# An antibody Fv against a DUF1922 domain-containing protein

The target, from a Nitrososphaeria archaeon, possibly one domain of the protein: MRKRVYKVVLCKNCGHIQITYAENSYQCFRCGTIMELESSKIIFRTLDLKKAKEKLIDLKSIKQPEFKKLSGR

The starting Fv: VH: EVQLVESGGGLVQPGGSLRLSCAASGFTISDYIIHWVRQAPGQGLEWVAYISVRSGRTSYADSVKGRFTISADTSKNTAYLQMNSLRAEDTAVYYCARVEPDEFGLTNEGGLTYWGQGTLVTVSS VL: DIQMTQSPSSLSASVGDRVTITCRASQSVSDLFAWYQQKPGKAPKLLIYSIDDLASGVPSRFSGSRSGTDFTLTISSLQPEDFATYYCQQFSSSSQTATFGQGTKVEIK

The two are predicted to dock like this:
Amino acid sequence: MRKRVYKVVLCKNCGHIQITYAENSYQCFRCGTIMELESSKIIFRTLDLKKAKEKLIDLKSIKQPEFKKLSGR
Amino acid sequence: EVQLVESGGGLVQPGGSLRLSCAASGFTISDYIIHWVRQAPGQGLEWVAYISVRSGRTSYADSVKGRFTISADTSKNTAYLQMNSLRAEDTAVYYCARVEPDEFGLTNEGGLTYWGQGTLVTVSS
Amino acid sequence: DIQMTQSPSSLSASVGDRVTITCRASQSVSDLFAWYQQKPGKAPKLLIYSIDDLASGVPSRFSGSRSGTDFTLTISSLQPEDFATYYCQQFSSSSQTATFGQGTKVEIK
């Protein structure tokens, strides 16, 4: 039974963020550079693909500024 | 439906030039990596080149480096292979191919999922 | 550079046979490694990517494995539609290129 470690990685060549479960090399989907995993920046790792997708979405999204509403003041 | 259609093959003399086209439909090529792969009659597959269409990054097999140029025109949703200084050993069916898209980058990592039908280039006197 | 030696170059087999095809790399290679099937007059079809992952719609009788620099495609019970030529392929981060094996033709006995 083979477990996948999902990694959210940043491409050193172009800055693209994607998910891979590769153990040594992956291809950046944006720039096409074939990256050694040790040379890339691993931002997040998990055994749960859903968590990896959630993390990637958060990193790519421009979140609306959390409004610091002045409550009752 | 994703489709890739190659065109521009034909008969050409040694030392000549030819430009192949890879017309894409069902997707926007600027979001993908496009490959060319060739197969000489009765022979195996040989990888030729790739382009990341968005970034313009390219890579070539040693056998074609300096003679072939891969490019793309996003307004025509088409990739190209410009072949110069053609030799008899360049005689082949030329395929274009695409990796599987995934907004997360996961699916079929590096695998060529979609292929065109191929176009024949014959380099002969 | 990395050479991929695929063996055997051809084999004859019967429906129901277990078939094993091997690619040997001349040096350590990445896990960007794939297997393709090609039938006469057709473009190749992706079977396996990342060494052992089945592409969408590929039957479970196909499997991939690795031992060191030896990569294996196995068909557990050959079917009539499996008579074809099979190719391995890998990418290299050092050269930024891909390389195919020479191919294995699987013929009906």
């Amino acid at each position: 039974m083979r477990k996948r470690v999902y990694k959210v990685v940043l491409c050193k060549n172009c800055g693209h963020i994607q998910i891979t479960y590769a153990e040594n090399s992956y291809q950046c989907f944006r720039c096409g550079t074939i990256m050694e995993l040790e040379s890339s920046k691993i931002i997040f790792r998990t055994l749960d693909l859903k968590k990896a997708k959630e993390k990637l979405i958060d990193l790519k999204s421009i979140k609306q500024p959390e409004f610091k509403k002045l409550s009752g003041r | 439906e994703v489709q890739l259609v190659e065109s521009g093959g034909g008969l050409v003399q040694p030392g000549g030039s030819l430009r192949l086209s890879c017309a894409a439909s069902g997707f926007t090529i600027s979001d993908y990596i496009i490959h060319w792969v060739r197969q000489a009659p009765g022979q195996g597959l040989e990888w030729v080149a790739y382009i990341s269409v968005r970034s313009g990054r390219t890579s070539y097999a040693d056998s074609v480096k300096g003679r072939f140029t891969i490019s793309a025109d996003t307004s025509k949703n088409t990739a190209y292979l410009q072949m110069n200084s053609l030799r008899a050993e360049d005689t082949a069916v030329y395929y274009c191919a695409r990796v599987e898209p995934d907004e997360f980058g996961l699916t079929n990592e590096g695998g060529l999922t979609y292929w065109g039908q191929g176009t024949l280039v014959t380099v002969s006197s | 550079d990395i050479q991929m030696t695929q063996s055997p170059s051809s084999l004859s087999a019967s429906v129901g046979d277990r078939v094993t095809i091997t690619c040997r790399a001349s040096q350590s290679v990445s896990d960007l490694f794939a297997w393709y099937q090609q039938k006469p007059g057709k473009a190749p079809k992706l079977l396996i990517y990342s060494i052992d992952d089945l592409a969408s719609g590929v039957p479970s009788r196909f499997s991939g494995s690795r031992s060191g620099t030896d990569f294996t495609l196995t068909i557990s019970s050959l079917q009539p539609e499996d008579f074809a030529t099979y190719y391995c392929q890998q990418f290299s981060s050092s050269s930024q290129t891909a390389t195919f094996g020479q191919g294995t033709k699987v013929e009906i006995k």

Residues marked HC or LC belong to the antibody's heavy or light chain, and unmarked residues to the target. Numbering is sequential along each chain. All structures and binding effects here are computed predictions, not measurements.

The site spans strands, loops and a helix. At the start, CDR-H3 reaches I19, T20 and the helical residues K53, L56 and I57. CDR-H1 and CDR-H2 meet the stretch from Q27 to T33. The light chain covers R2, R4, Y21 to Y26, I34 and E36.

## Loops around the target's strands

What happens when HC I33Q, HC E109P and LC D52I are combined?

Result: The candidate scores far below the starting design, which remains the running best. Originally, HC I33 packs on Q27, F29 and G32, HC E109 hydrogen-bonds to T20, and LC D52 forms a salt bridge with R2. Each substitution changes the chemistry behind those contacts, but no reliable pose emerges and none can be singled out.

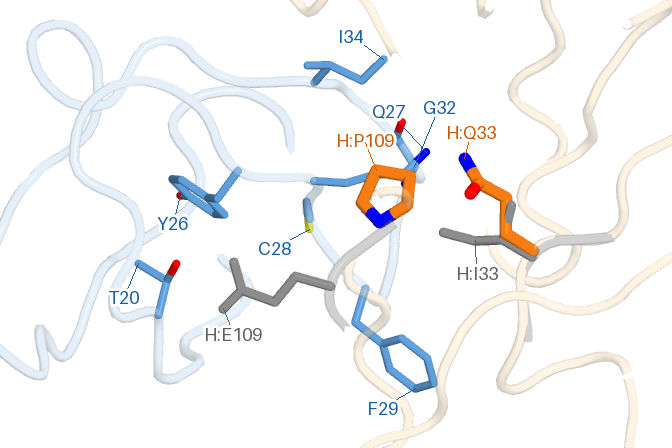
HC I33Q and HC E109P overlaid on the earlier pose near T20, Q27, F29 and G32, with old side chains gray, new ones orange and target residues blue. Dashes in these pictures mark polar contacts in a single prediction; only those that persist from model to model count as bonds in the text.

How does HC G110N, in CDR-H3, fare?

Result: It scores about level with the running best and is not kept. Glycine only grazes Q27, and asparagine finds no lasting partner, although HC T107 gains packing on F29.

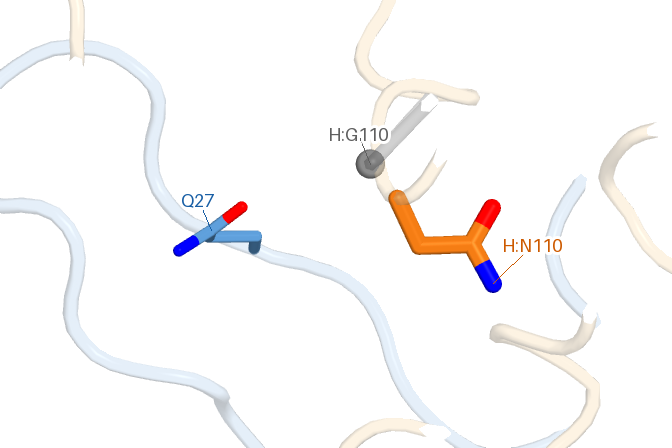
HC G110N beside target Q27.

What does HC S52I do in CDR-H2?

Result: It is predicted to impair binding and is dropped. Serine hydrogen-bonds to the R30 backbone and packs on C31. Isoleucine may be too bulky here, but its pose is too uncertain to confirm that.

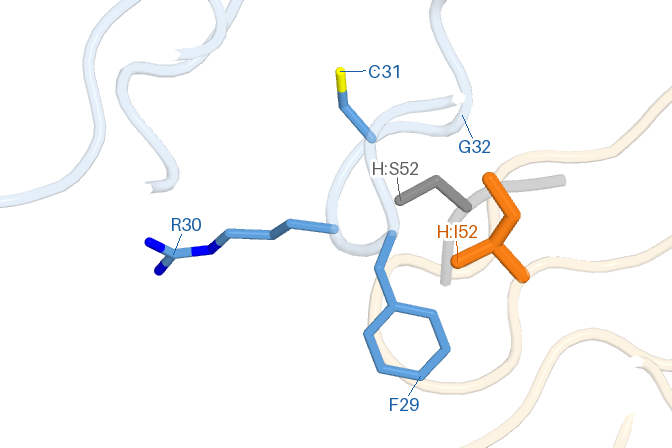
HC S52I near target R30, C31 and G32.

## CDR-H3 between I19 and F29

What follows from HC P101R?

Result: The candidate scores above the starting design and becomes the running best. Arginine packs on F29, as proline did. Elsewhere, HC T107 gains packing on F29, HC R57 packs on C31 and LC S50 hydrogen-bonds to R2, while HC L106 and HC E109 stop packing on T20. Removing proline's backbone constraint may let the loop settle differently.

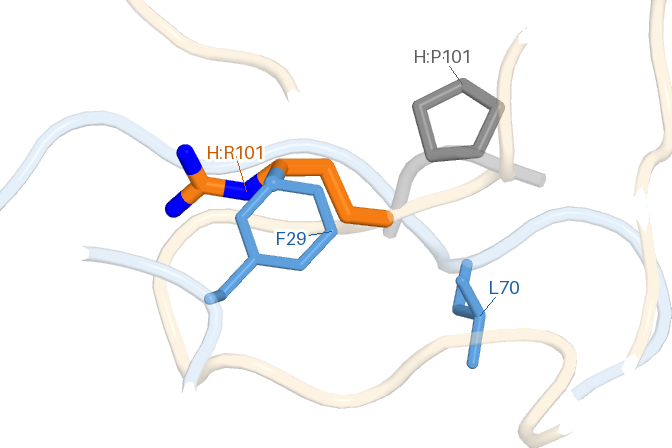
HC P101R with target F29 and L70.

With arginine in place, what does HC L106F do?

Result: Binding is predicted to improve, and this is the new running best. Leucine packed on I19 and L49, whereas phenylalanine lies against Q27, C28 and F29. The flat ring plausibly suits this aromatic neighbourhood. LC D31 also gains a salt bridge with R2, though HC V99 and HC T107 lose their packing on F29.

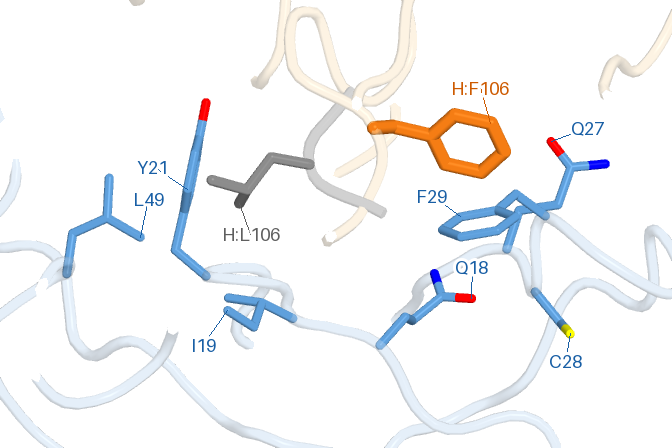
HC L106F among target I19, Q27, C28, F29 and L49.

How does the neighbouring substitution HC G105A compare?

Result: Predicted binding hardly changes, so glycine stays. Glycine brushes Q18, I19 and F29, while alanine's methyl group packs on I19. HC S55 loses its hydrogen bond to the C31 backbone, and there is no net gain.

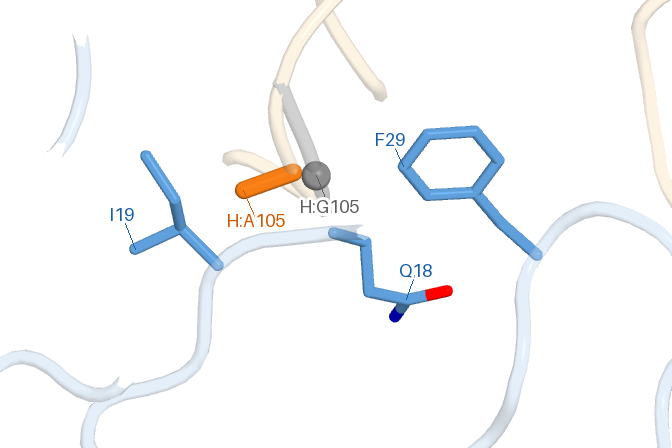
HC G105A near target Q18, I19 and F29.

What is the effect of lengthening an acidic side chain with HC D102E?

Result: This candidate scores below the running best and is set aside. Aspartate only skims F29, and glutamate holds no steady contact. However, HC F106 leaves Q27 and F29 for Y21, suggesting an indirect cost through the loop's shape.

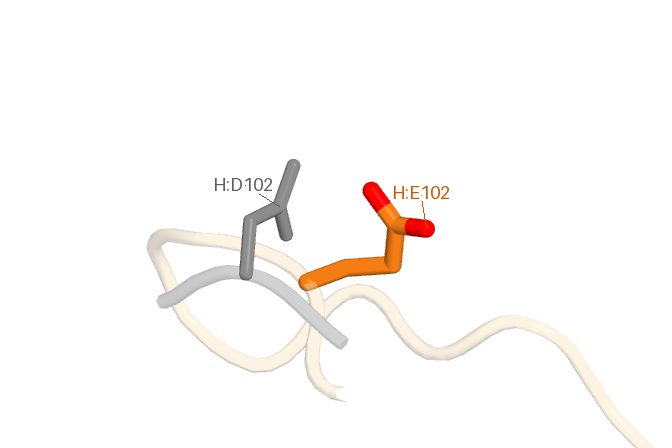
HC D102E, with no target residue close enough to be drawn.

## CDR-H2 at R30 and CDR-H3 at the helix

How do HC R54E, HC F104E and HC G105A perform together?

Result: They are predicted to impair binding greatly and are not kept. HC F104 packed on I19, K53, L56 and I57 and shared a backbone hydrogen bond with I19. Glutamate loses that bond and scarcely reaches the patch, probably because a charged group suits its largely nonpolar surface poorly. HC A105 makes only glancing contact, and HC F106 leaves Q27 and F29. HC E54 does form a salt bridge with R30.

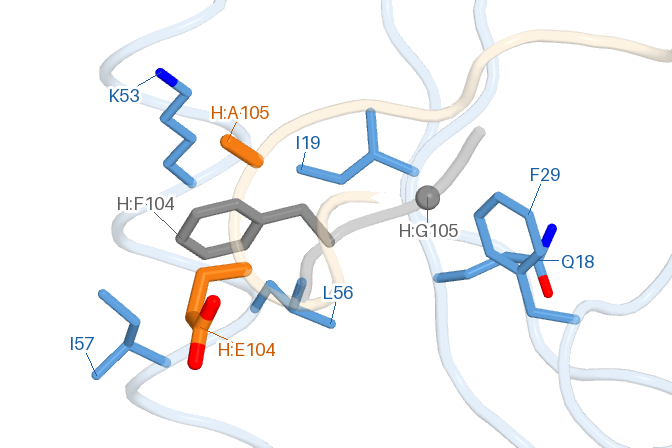
HC F104E and HC G105A near target I19, K53, L56 and I57.

What does HC R54E do alone?

Result: It scores about the same as the running best, which stands. Arginine hardly touched the like-charged R30, whereas glutamate packs on it and forms a salt bridge, perhaps too exposed to water to add much. Since HC G105A alone is also neutral, HC F104E is the likeliest cause of the previous drop.

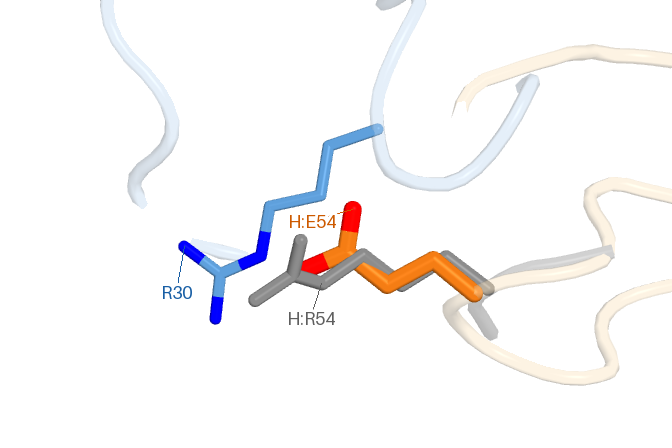
HC R54E beside target R30.

What if HC S52A accompanies HC F104E and HC G105A?

Result: The candidate falls far below the running best and is discarded. HC A52 packs on C31 but lacks serine's hydrogen bond to the R30 backbone, which HC S55 now makes. HC E104 merely grazes K53, and HC A105 grazes I19. Losing the phenylalanine is again the probable cause, though it is not isolated.

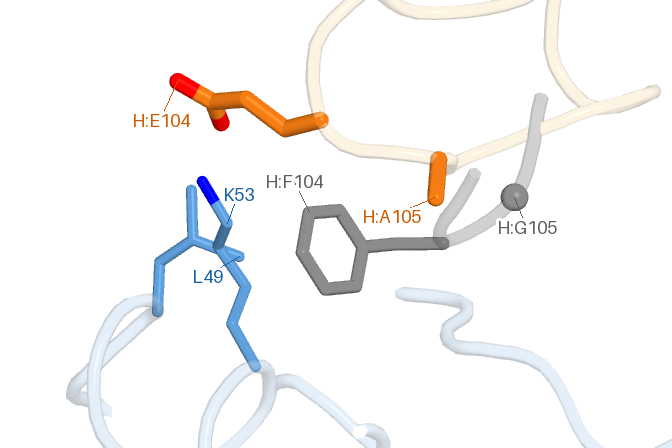
HC F104E and HC G105A near target L49 and K53, with the old binder overlaid on the new pose.

## The strand face and its neighbours

How does LC L32I, in CDR-L1, fare?

Result: Predicted binding is impaired, so leucine stays. Both isomers pack on S25 and Y26, but LC D31 loses its salt bridge with R2 and LC S93 loses its packing on M35. Isoleucine branches closer to the backbone, which may shift the surrounding residues.

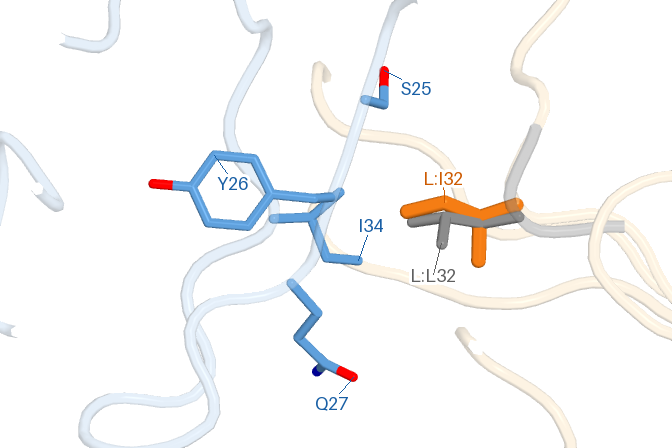
LC L32I near target S25, Y26 and I34.

What happens when HC Y50F removes a hydroxyl from CDR-H2?

Result: The candidate scores on a par with the running best and is not adopted. The ring still packs on G32, but the hydrogen bond to that residue's backbone disappears, so this bond seems to contribute little.

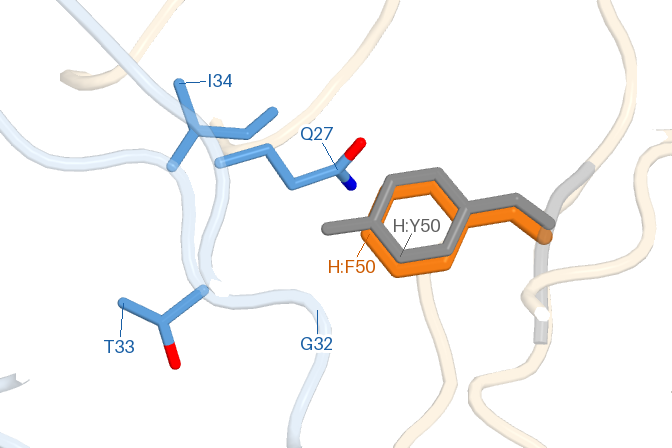
HC Y50F near target G32 and T33.

Back at the helix, what does HC F104L do?

Result: It scores below the running best, and phenylalanine is retained. Leucine still packs on K53, L56 and I57 and adds F67, but loses both the packing and the backbone hydrogen bond with I19. HC F106 also leaves Q27 and F29. Being hydrophobic seems insufficient here: the larger ring may be needed to span strand and helix.

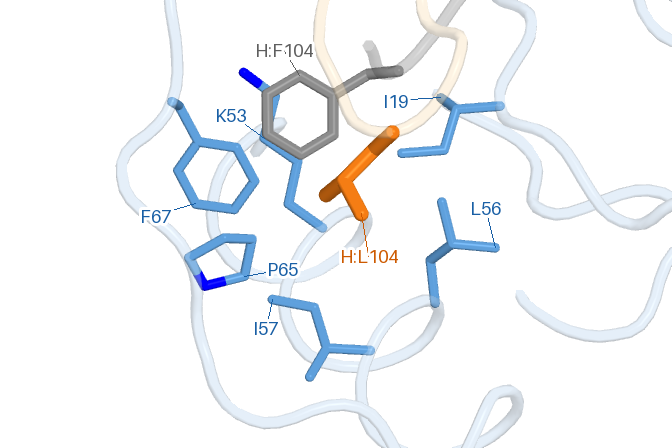
HC F104L among target I19, K53, L56, I57 and F67.

What comes of combining HC S52A, HC R54E and HC R57G?

Result: Together they are predicted to improve binding, and all are carried into the new running best. HC A52 keeps the packing on C31, while HC S55 takes over the hydrogen bond to the R30 backbone. HC E54 packs on R30, here without a salt bridge, and HC G57 largely gives up arginine's contact with C31. Less bulk and less positive charge near R30 may help, but no single substitution can be credited.

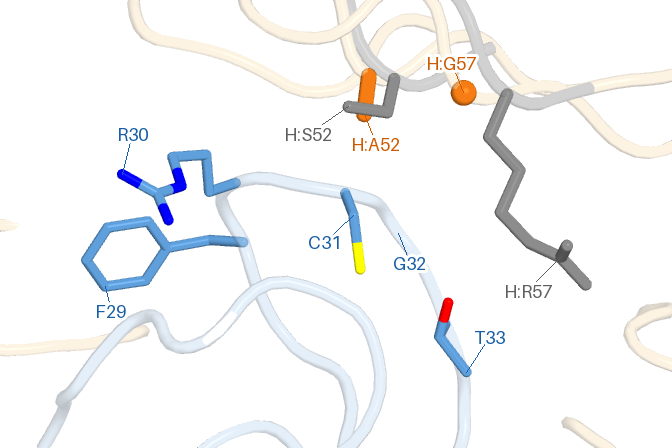
HC S52A and HC R57G near target R30, C31 and T33.

On this background, how does LC L32V compare?

Result: It scores below the running best and is left out. Valine keeps Y26 but trades S25 for I34. LC S50 loses its backbone hydrogen bond to R2, and LC S93 again loses M35, despite new contacts from HC S55 and HC E109. As with isoleucine, branching near the backbone may fit poorly.

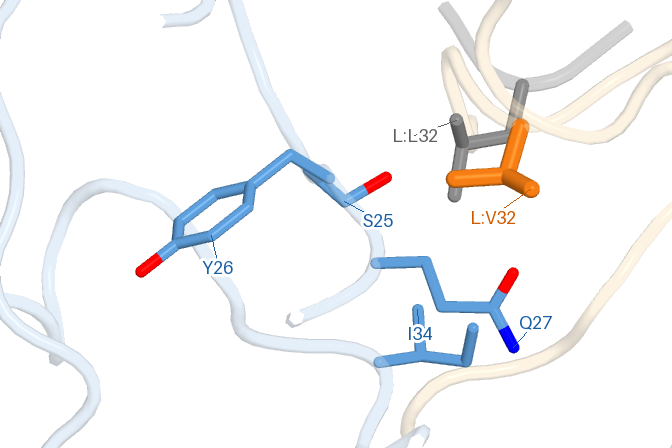
LC L32V near target S25, Y26 and I34.

What do HC D31L, HC E109M and LC S93Y do together?

Result: The combination is predicted to impair binding, and the running best stands. HC L31 packs on F67 where aspartate met L70. HC M109 exchanges the hydrogen bond to T20 for packing on Y21 and A22. LC Y93 keeps serine's contacts with I34, M35 and E36 and adds packing on E36. HC F106 again leaves Q27 and F29, but the cost cannot be assigned to one substitution.

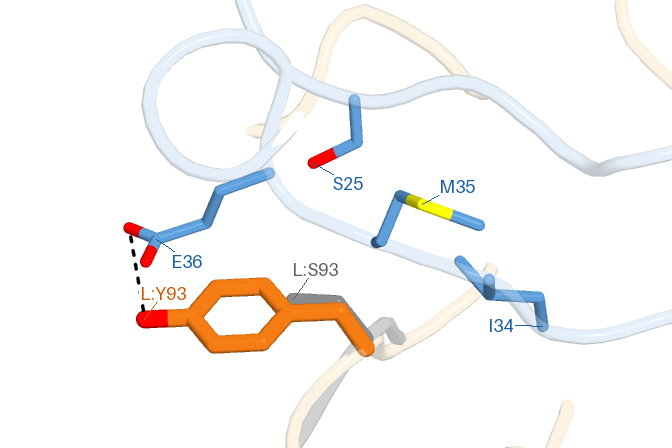
LC S93Y near target I34, M35 and E36.

## The interface as a whole

The overall best design carries HC S52A, HC R54E, HC R57G, HC P101R and HC L106F, with the light chain unchanged. It scores far above the start, and its modelled interface is moderately confident.

Its sequence: VH: EVQLVESGGGLVQPGGSLRLSCAASGFTISDYIIHWVRQAPGQGLEWVAYIAVESGGTSYADSVKGRFTISADTSKNTAYLQMNSLRAEDTAVYYCARVERDEFGFTNEGGLTYWGQGTLVTVSS VL: DIQMTQSPSSLSASVGDRVTITCRASQSVSDLFAWYQQKPGKAPKLLIYSIDDLASGVPSRFSGSRSGTDFTLTISSLQPEDFATYYCQQFSSSSQTATFGQGTKVEIK

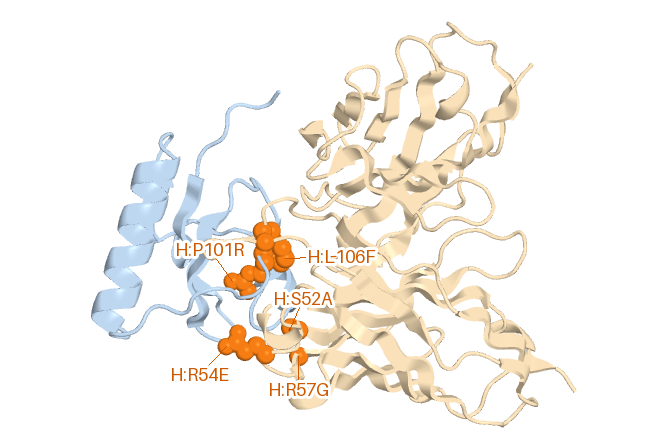
The final complex, with the target pale blue, the binder pale orange and side chains that differ from the start as orange spheres.

The predictions favor phenylalanine at HC 104, spanning I19 and the helix, and at HC 106, against Q27 and F29, with arginine at HC 101 also on F29. Near R30 and C31, they favor small residues at HC 52 and HC 57 together with glutamate at HC 54. Against S25 and Y26, they prefer leucine at LC 32.

The best model also keeps HC E109 hydrogen-bonded to T20, acidic LC D31, LC D52 and LC D53 facing R2 and R4, and CDR-L3 on I34 to E36, although none of these is tested alone.

The predictions argue against glutamate or leucine at HC 104, isoleucine at HC 52, isoleucine or valine at LC 32, and changes such as HC D102E that draw HC F106 away from Q27 and F29.